Engineer: The target is Cupin: MTRVRRLADVDVPVEALPSDEVVAGAPAAGTVALATIGGAEVGLWRMTEGTATDVEVDEAFVVLSGRATIRFAGGEAIEIASGDLVTLVAGERTEWTVHEALTKLYVA

The starting antibody Fv, numbered sequentially along each chain, is: VH: QVQLVQSGAEVKKPGSSVKVSCKASGGIFNQYVIHWVRQAPGQGLEWIGRIQIQIDETNYNQKFKGRATITADKSTSTAYMELSSLRSEDTAVYYCARGQLHLRLPLDYWGQGTLVTVSS VL: QIQLTQSPSSLSASVGDRVTITCSASSSIRSLYWYQQKPGKAPKAWIYFASNLQSGVPSRFSGSGSGTDYTLTISSLQPEDFATYYCQQSERFLSTFGGGTKVEIK

Co-folded model of the target and the binder:
């Protein structure tokens, strides 16, 4: 078991998002799983510039780099950037607008 | 486009083992979670287990623990499921399927299925 | 291990009928998924997170529920909807399927 991970050195390869999720631009996303703990997965997720829809899972994440706006179906919008801790609830419908390619550390 | 292509049908004797392969193409194999699901003739779907390929982590339905072994070979983009100590009730179509990236969620791509017949 | 009980196990219905299928979990779950399967084919993802339709699924399909009790509804049954429907849960990396509901032409 590797106890220490230098997250800045972990590459997160990305692929184009399915066209039916894309609202604007040509965003791509990818995931690297790093560990599991207590029935939750710890990993990195990355999304490049663009706008896409998603349906969320129960999750907490910290933004490691980049900037985005998340719009929720109830009308709330949040701006997120490096250092922000965010929680999401399973089943929430969202629209992510990524302004600068974003990498997050998630527990889900 | 993601595709999952499974190995061909097999006929086995009771007490033997079978190893079914599931070759993936399209997308990033190391990011996949591969599930194995079987369906006996005229019966419903039965989950066998999964592998998170990036970290080589497996979870099994307790019914199959001790008999099923799920593995992956990153160099060939292939997942495997081996079932040992076969009996007639193991006759089924065995599917591999991909779960969503980083999520424990719906199986969006399925292999074509592999019929395994166990007969004396 | 969480058991999923689907009801009914089969039903006969006519084109245009409203059809409701239930899935009951042995303990509370956070997410439920539905699959459609036609004979000789692999299942298709149909509904995720109880109520969200997969891309390409007709709007006559809907899902609802929370906790232990979930439903899939077809508001006006069409010929292409005759299939077997399965529910699935995946708590803590351990998945189970319901027993299935076969929807047949009357």
């Amino acid at each position: 078991m590797t106890r220490v991970r230098r997250l800045a050195d972990v590459d997160v390869p990305v692929e184009a998002l399915p066209s039916d999720e894309v609202v604007a631009g040509a965003p791509a996303a990818g995931t690297v799983a790093l560990a599991t703990i207590g029935g939750a997965e710890v990993g990195l997720w990355r999304m490049t510039e663009g706008t896409a829809t998603d349906v969320e899972v129960d999750e907490a994440f910290v933004v490691l780099s980049g900037r985005a706006t998340i719009r929720f179906a109830g009308g709330e919008a949040i701006e997120i950037a490096s250092g922000d801790l965010v929680t999401l609830v399973a089943g929430e419908r969202t629209e992510w607008t990524v302004h600068e390619a974003l990498t997050k550390l998630y527990v889900a | 486009q993601v595709q999952l292509v499974q190995s061909g049908a097999e006929v086995k004797k009771p007490g033997s083992s079978v190893k079914v392969s599931c070759k993936a193409s399209g997308g990033i194999f190391n990011q996949y979670v591969i599930h194995w699901v079987r369906q006996a003739p005229g019966q419903g779907l039965e989950w066998i287990g999964r592998i998170q390929i990036q970290i080589d982590e497996t979870n099994y339905n307790q019914k199959f623990k001790g008999r099923a072994t799920i593995t992956a070979d990153k160099s060939t983009s292939t997942a495997y499921m081996e079932l040992s100590s076969l009996r007639s009730e193991d006759t089924a179509v065995y599917y591999c399927a991909r779960g969503q990236l980083h999520l424990r969620l719906p199986l969006d791509y399925w292999g074509q299925g592999t019929l395994v017949t166990v007969s004396s | 291990q969480i058991q999923l009980t689907q009801s009914p196990s089969s039903l006969s219905a006519s084109v245009g009928d409203r059809v409701t299928i239930t899935c009951s979990a042995s303990s509370s779950i956070r997410s439920l998924y539905w699959y459609q399967q036609k004979p000789g084919k692999a299942p298709k993802a149909w509904i995720y997170f109880a109520s969200n339709l997969q891309s390409g699924v007709p709007s006559r399909f809907s899902g609802s529920g929370s906790g232990t009790d979930y439903t899939l509804t077809i508001s006006s049954l069409q010929p292409e909807d005759f299939a077997t429907y399965y529910c699935q849960q995946s708590e803590r990396f351990l998945s189970t399927f319901g027993g299935g509901t076969k929807v047949e032409i009357k």

Analyst: All structures and outcomes here are computed predictions, unconfirmed by experiment.

Engineer: Round one combines H:H102Q, L:R30D and L:F93Q. H:His102 packs on target Tyr106, L:Arg30 pairs with target Asp58, and L:Phe93 covers target Thr36 and Gly39 through Glu41. Do these edits push affinity up or down?

Analyst: Far down, in the prediction, so the start remains the incumbent. The binder cannot be placed reliably, leaving no contacts to explain the drop.

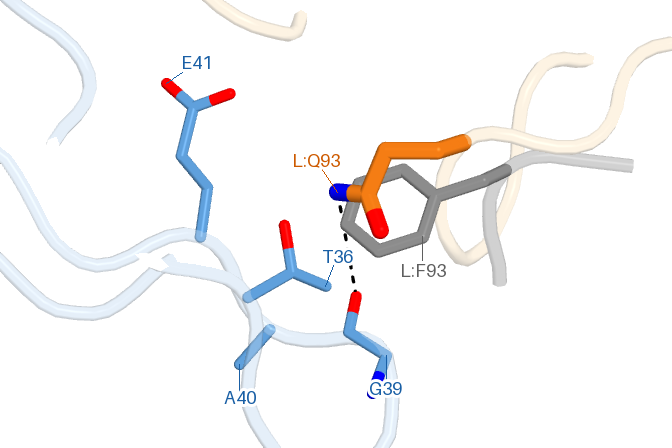
L:F93Q beside target Thr36, Gly39, Ala40 and Glu41, with the old side chain gray, the new orange and the target blue. Dashes in these pictures mark polar contacts in a single prediction; the text follows the consensus of the predictions, so the two can differ.

Engineer: H:Leu103 only grazes target Val57. Does binding survive H:L103K intact?

Analyst: Yes, and predicted binding improves greatly, making this the incumbent. The lysine forms salt bridges with target Asp54 and Glu56 and hydrogen-bonds to Val55's backbone, while H:His102 gains bonds to target Glu41 and Glu59. A positive charge probably suits this acidic patch.

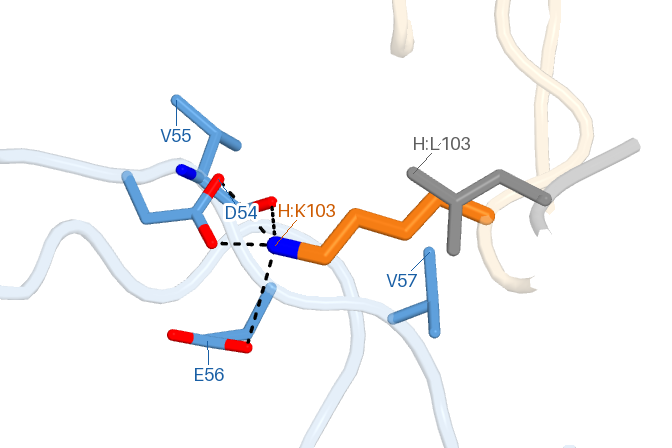
H:L103K beside target Asp54, Val55, Glu56 and Val57.

Engineer: H:His102 contacts target Glu41, Trp45, Glu59 and Tyr106, and L:Arg92 rests on target Gly39. Is binding preserved with H:H102N and L:R92G?

Analyst: No, modelled binding is sharply reduced. The asparagine loses target Trp45 and Glu59, the glycine makes no lasting contact, and H:Lys103 loses target Glu56. Either edit could be responsible.

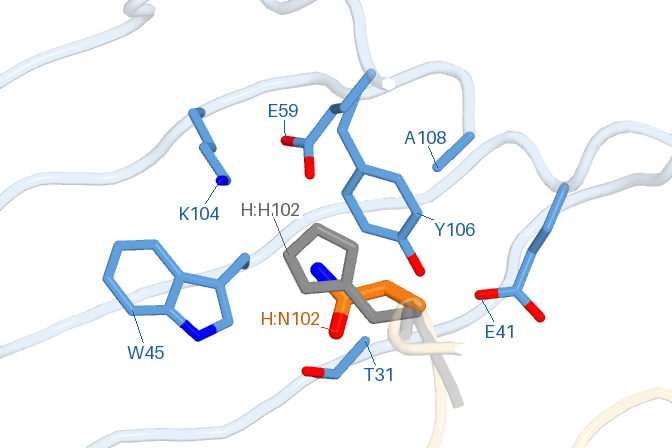
H:H102N beside target Glu41, Trp45, Glu59 and Tyr106.

Engineer: H:Glu57 hydrogen-bonds to target Thr36, and H:Lys103 pairs with target Asp54 and Glu56. How would binding shift with H:E57S and H:K103F?

Analyst: It is predicted to weaken greatly. The serine just brushes target Thr36, and the phenylalanine lies against target Trp45 and Asp54. Losing the salt bridges probably contributes.

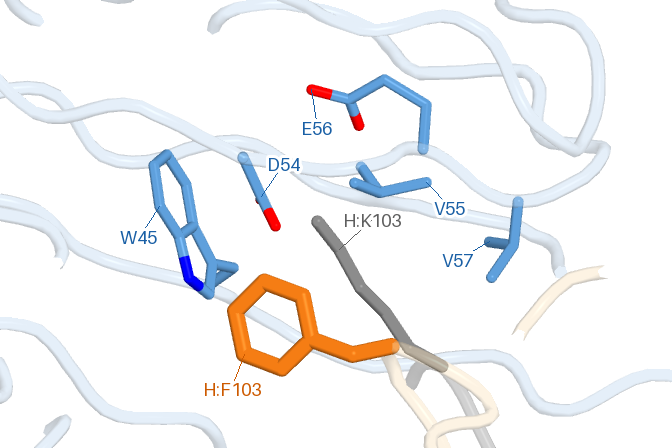
H:K103F beside target Trp45, Asp54 and Glu56.

Engineer: H:Asn30 has no stable contact, and H:Gln52 skims target Ala33. Can I order H:N30E with H:Q52L without worrying about losing binding?

Analyst: Yes, binding is expected to improve, and both join the incumbent. The glutamate stays unengaged, while the leucine and H:Gln54 settle against target Ala33. Covering that methyl group plausibly helps, though neither edit is isolated.

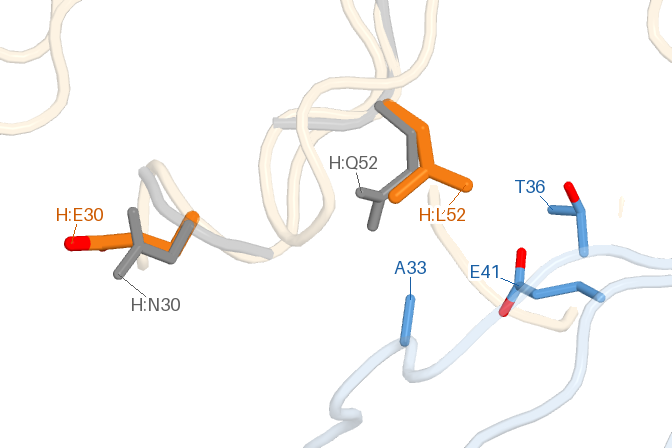
H:Q52L and H:N30E, with target Ala33, Thr36 and Glu41.

Engineer: H:Arg104 bonds to the target backbone at Gly39 and Ala108, L:Phe49 contacts target Val55 and Val57, and L:Phe93 covers target Thr36, Gly39 and Ala40. Would H:R104G, L:F49Y and L:F93G together bind any differently from the incumbent?

Analyst: Yes, more weakly, by prediction. The tyrosine reaches target Val57, Ala90 and Gly91, but the glycines give up the backbone bonds and aromatic packing, which may explain the loss.

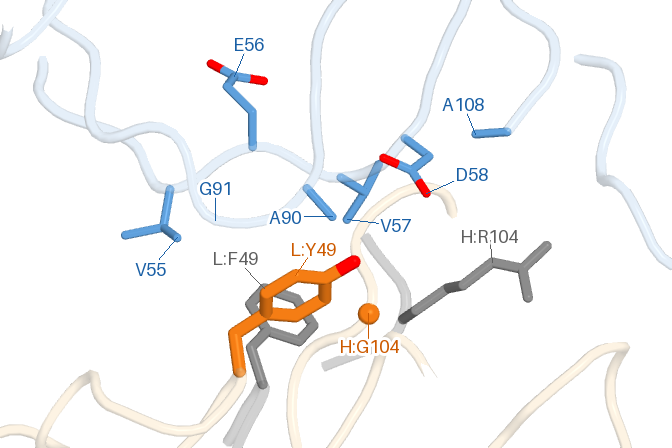
L:F49Y and H:R104G, with target Val57, Ala90, Gly91 and Ala108.

Engineer: H:Gly27 grazes target Glu15, while H:Arg104 and L:Phe49 retain those backbone and valine contacts. Do H:G27Y, H:R104Y and L:F49I push affinity up or down?

Analyst: Up, as modelled, and all three carry forward. H:Tyr104 packs against target Val57 and Ala90 and bonds to Asp58's backbone. L:Ile49 keeps target Val55, and H:Tyr27 hardly reaches target Glu15, though H:Tyr32 now bonds to it. A ring with a hydroxyl may suit the Val57 patch, but the credit cannot be divided.

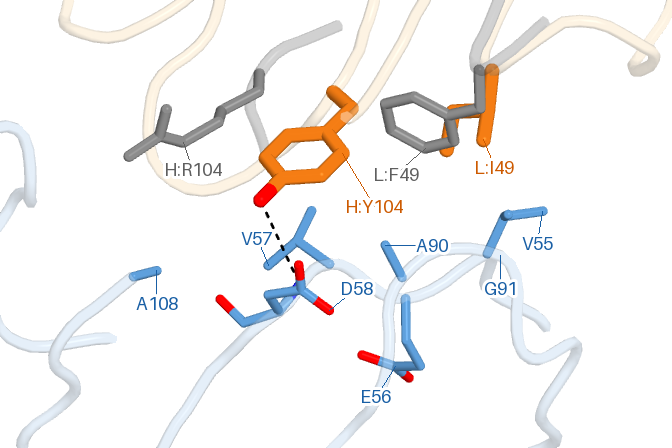
H:R104Y and L:F49I, with target Val55, Val57, Asp58 and Ala90.

Engineer: H:His102 has added a hydrogen bond to target Lys104, and L:Asn52 makes one to target Arg93. Does binding survive H:H102T and L:N52W intact?

Analyst: No, predicted binding weakens severely. The threonine keeps only target Tyr106. The tryptophan lies on target Val55 and Arg93 without the bond, and L:Tyr48 and L:Ile49 lose target Val55. Crowding and lost polar contacts could both matter.

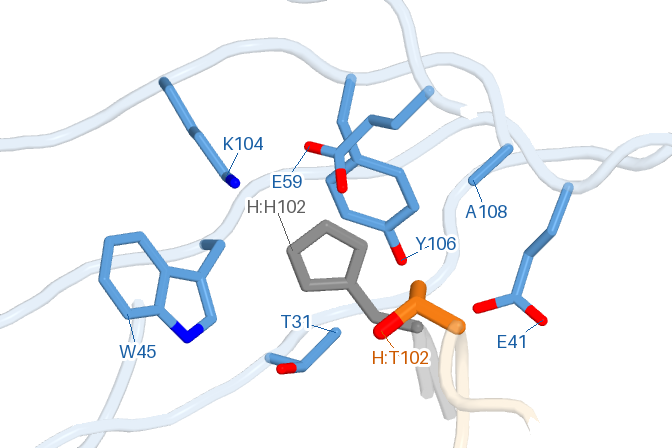
H:H102T beside target Trp45, Glu59, Lys104 and Tyr106.

Engineer: H:Tyr104 occupies target Val57, Asp58 and Ala90, while L:Ser31 touches nothing consistently. Can I order H:Y104R with L:S31Y without losing binding?

Analyst: Yes, computed binding improves, giving a new incumbent. L:Tyr31 takes over the old tyrosine's contacts, the restored arginine bonds to target Ala108's backbone, and L:Arg30 regains its salt bridge to target Asp58. Supplying tyrosine from the light chain apparently lets both sites be filled.

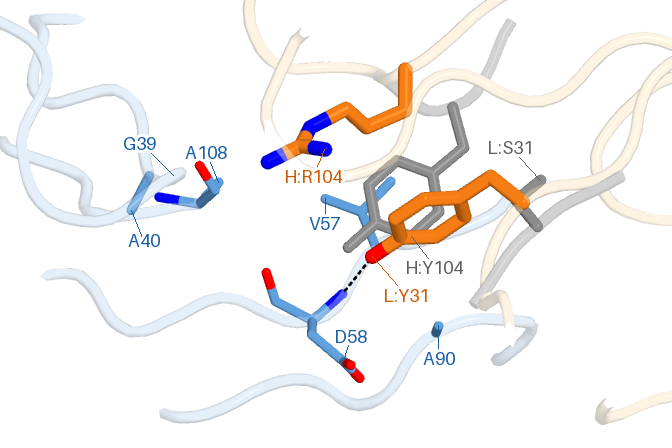
H:Y104R and L:S31Y, with target Val57, Asp58, Ala90 and Ala108.

Engineer: H:Ile55 contacts target Leu34 and Ala35, H:His102 bonds to target Glu41, Glu59 and Lys104, and L:Phe93 covers target Thr36 and Gly39 through Glu41. Is binding preserved with H:I55F, H:H102F and L:F93Q?

Analyst: No, it is reduced in the prediction. Both new rings pack broadly, but H:Phe102 lacks the hydrogen bonds, and the glutamine only skims target Thr36 and Gly39. Extra packing seemingly fails to offset those losses.

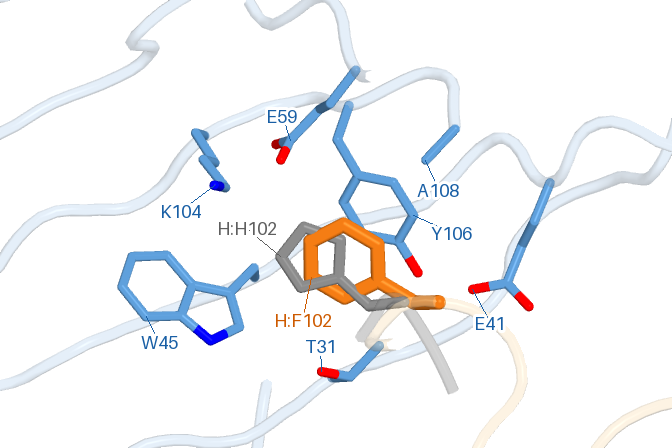
H:H102F beside target Thr31, Trp45, Glu59 and Tyr106.

Engineer: H:Gln31 bonds to the target backbone at Pro13 and Thr31. How would binding shift with H:Q31Y?

Analyst: Predicted binding hardly shifts, so the incumbent stays. The tyrosine rests on target Pro13 without those bonds, and H:Ile28 loses target Pro13 and Glu15. Ring packing may compensate, or this edge may contribute little.

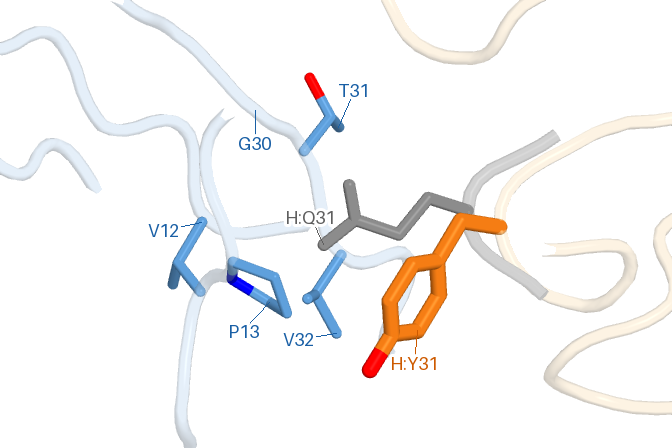
H:Q31Y beside target Pro13 and Thr31.

Engineer: L:Arg30 pairs with target Asp58, L:Tyr31 engages target Val57, Asp58 and Ala90, and L:Ser55 bonds to target Asp20. Would L:R30Y, L:Y31V and L:S55Q together bind any differently?

Analyst: Yes, more weakly, as computed. L:Tyr30 lies against target Asp58 and Ala90, the valine loses steady contact, and the glutamine merely packs on target Asp20. Trading polar bonds for packing may be the cost.

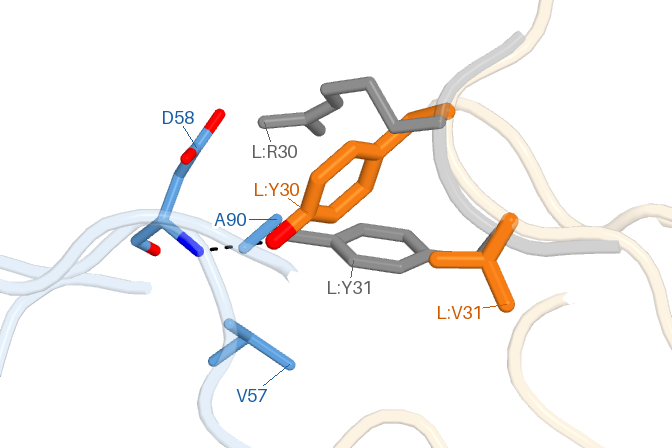
L:R30Y and L:Y31V, with target Val57, Asp58 and Ala90.

Engineer: H:Gln31 holds target Pro13 and Thr31, and H:Leu101 contacts target Thr31, Ala33 and Glu41. Do H:Q31D and H:L101I push affinity up or down?

Analyst: Down, by prediction. The aspartate disengages and the isoleucine loses target Glu41. H:Ile28 also lets go, but that was tolerated with H:Q31Y, so the aspartate's lack of packing or the isoleucine's shape seems likelier to matter.

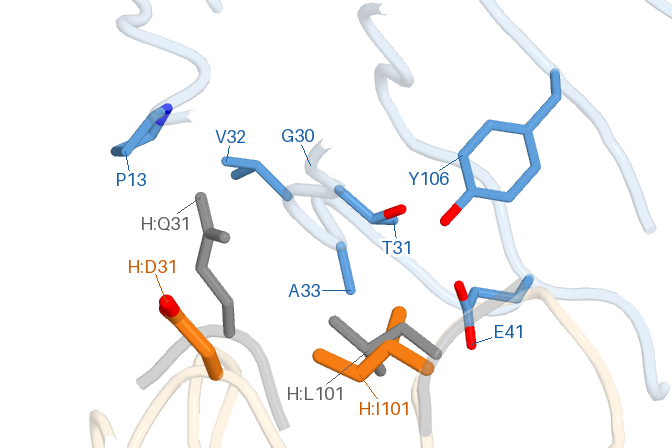
H:L101I and H:Q31D, with target Pro13, Thr31, Ala33 and Glu41.

Engineer: H:Ile28 touches target Pro13 and Glu15, and L:Arg30 pairs with target Asp58. Does binding survive H:I28L and L:R30T intact?

Analyst: Yes, essentially intact as modelled, and the incumbent stays. The leucine reproduces the old contacts, while the threonine only brushes target Asp58 and Ala90. That salt bridge appears dispensable.

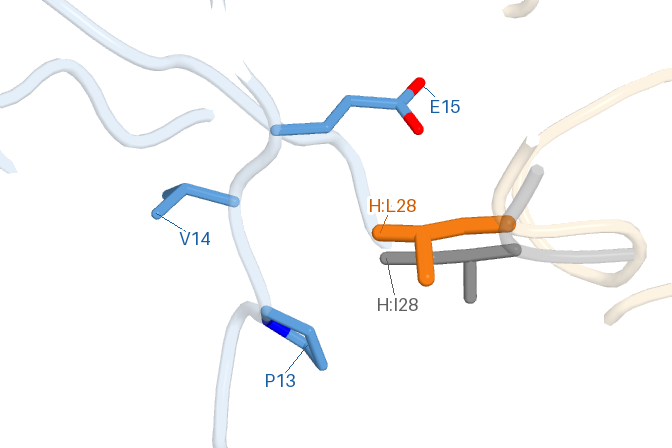
H:I28L beside target Pro13, Val14 and Glu15.

Engineer: H:His102 has its network around target Glu59, and L:Tyr31 engages target Val57, Asp58 and Ala90. Is binding preserved with H:H102V and L:Y31N?

Analyst: Yes, predicted binding is essentially preserved, though neither edit is kept. The valine contacts only target Tyr106, and the asparagine grazes target Val57 and Ala90. H:Lys103 regains target Val55 and Val57, and L:Ile49 regains target Val55. That may compensate, but the contacts don't fully explain the tolerance.

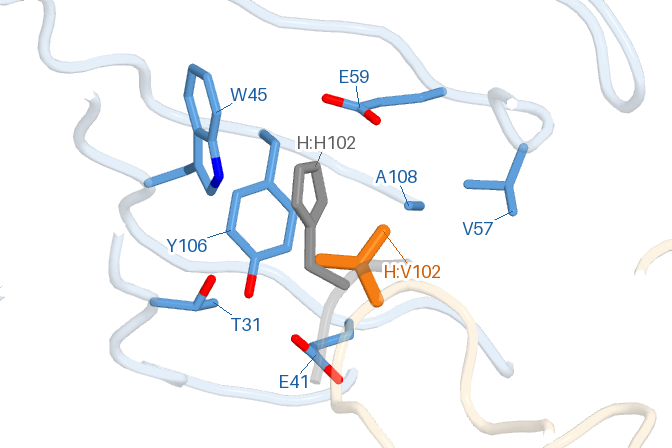
H:H102V beside target Trp45, Glu59 and Tyr106.

Engineer: Which design ranks highest overall?

Analyst: The incumbent from round nine, predicted to bind far better than the start. It carries H:G27Y, H:N30E, H:Q52L, H:L103K, L:S31Y and L:F49I: VH: QVQLVQSGAEVKKPGSSVKVSCKASGYIFEQYVIHWVRQAPGQGLEWIGRILIQIDETNYNQKFKGRATITADKSTSTAYMELSSLRSEDTAVYYCARGQLHKRLPLDYWGQGTLVTVSS VL: QIQLTQSPSSLSASVGDRVTITCSASSSIRYLYWYQQKPGKAPKAWIYIASNLQSGVPSRFSGSGSGTDYTLTISSLQPEDFATYYCQQSERFLSTFGGGTKVEIK

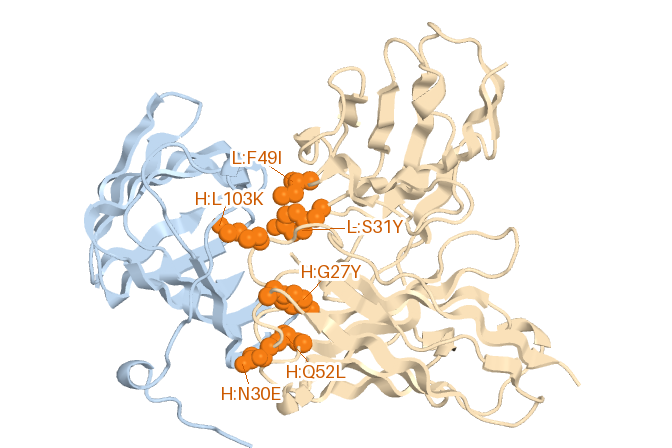
The final complex, with the target pale blue, the binder pale orange and side chains differing from the start as orange spheres.

Engineer: What does this target want from a binder?

Analyst: Most clearly, the predictions favor a positive charge, H:Lys103, beside target Asp54 and Glu56. From combined edits, they also favor nonpolar H:Leu52 on target Ala33, L:Tyr31 against target Val57 and Ala90, and H:Arg104 bonding to the target backbone.

They support keeping aromatic L:Phe93 over the target's Gly39 loop and hydrogen-bonding H:His102 near target Glu59, although valine there is tolerated in one pairing. H:Ile28, H:Gln31 and L:Arg30 allow some variation.

They disfavor variants that remove the charge of H:Lys103, cut contacting side chains to glycine or put tryptophan in place of L:Asn52, though each of those edits comes bundled with others.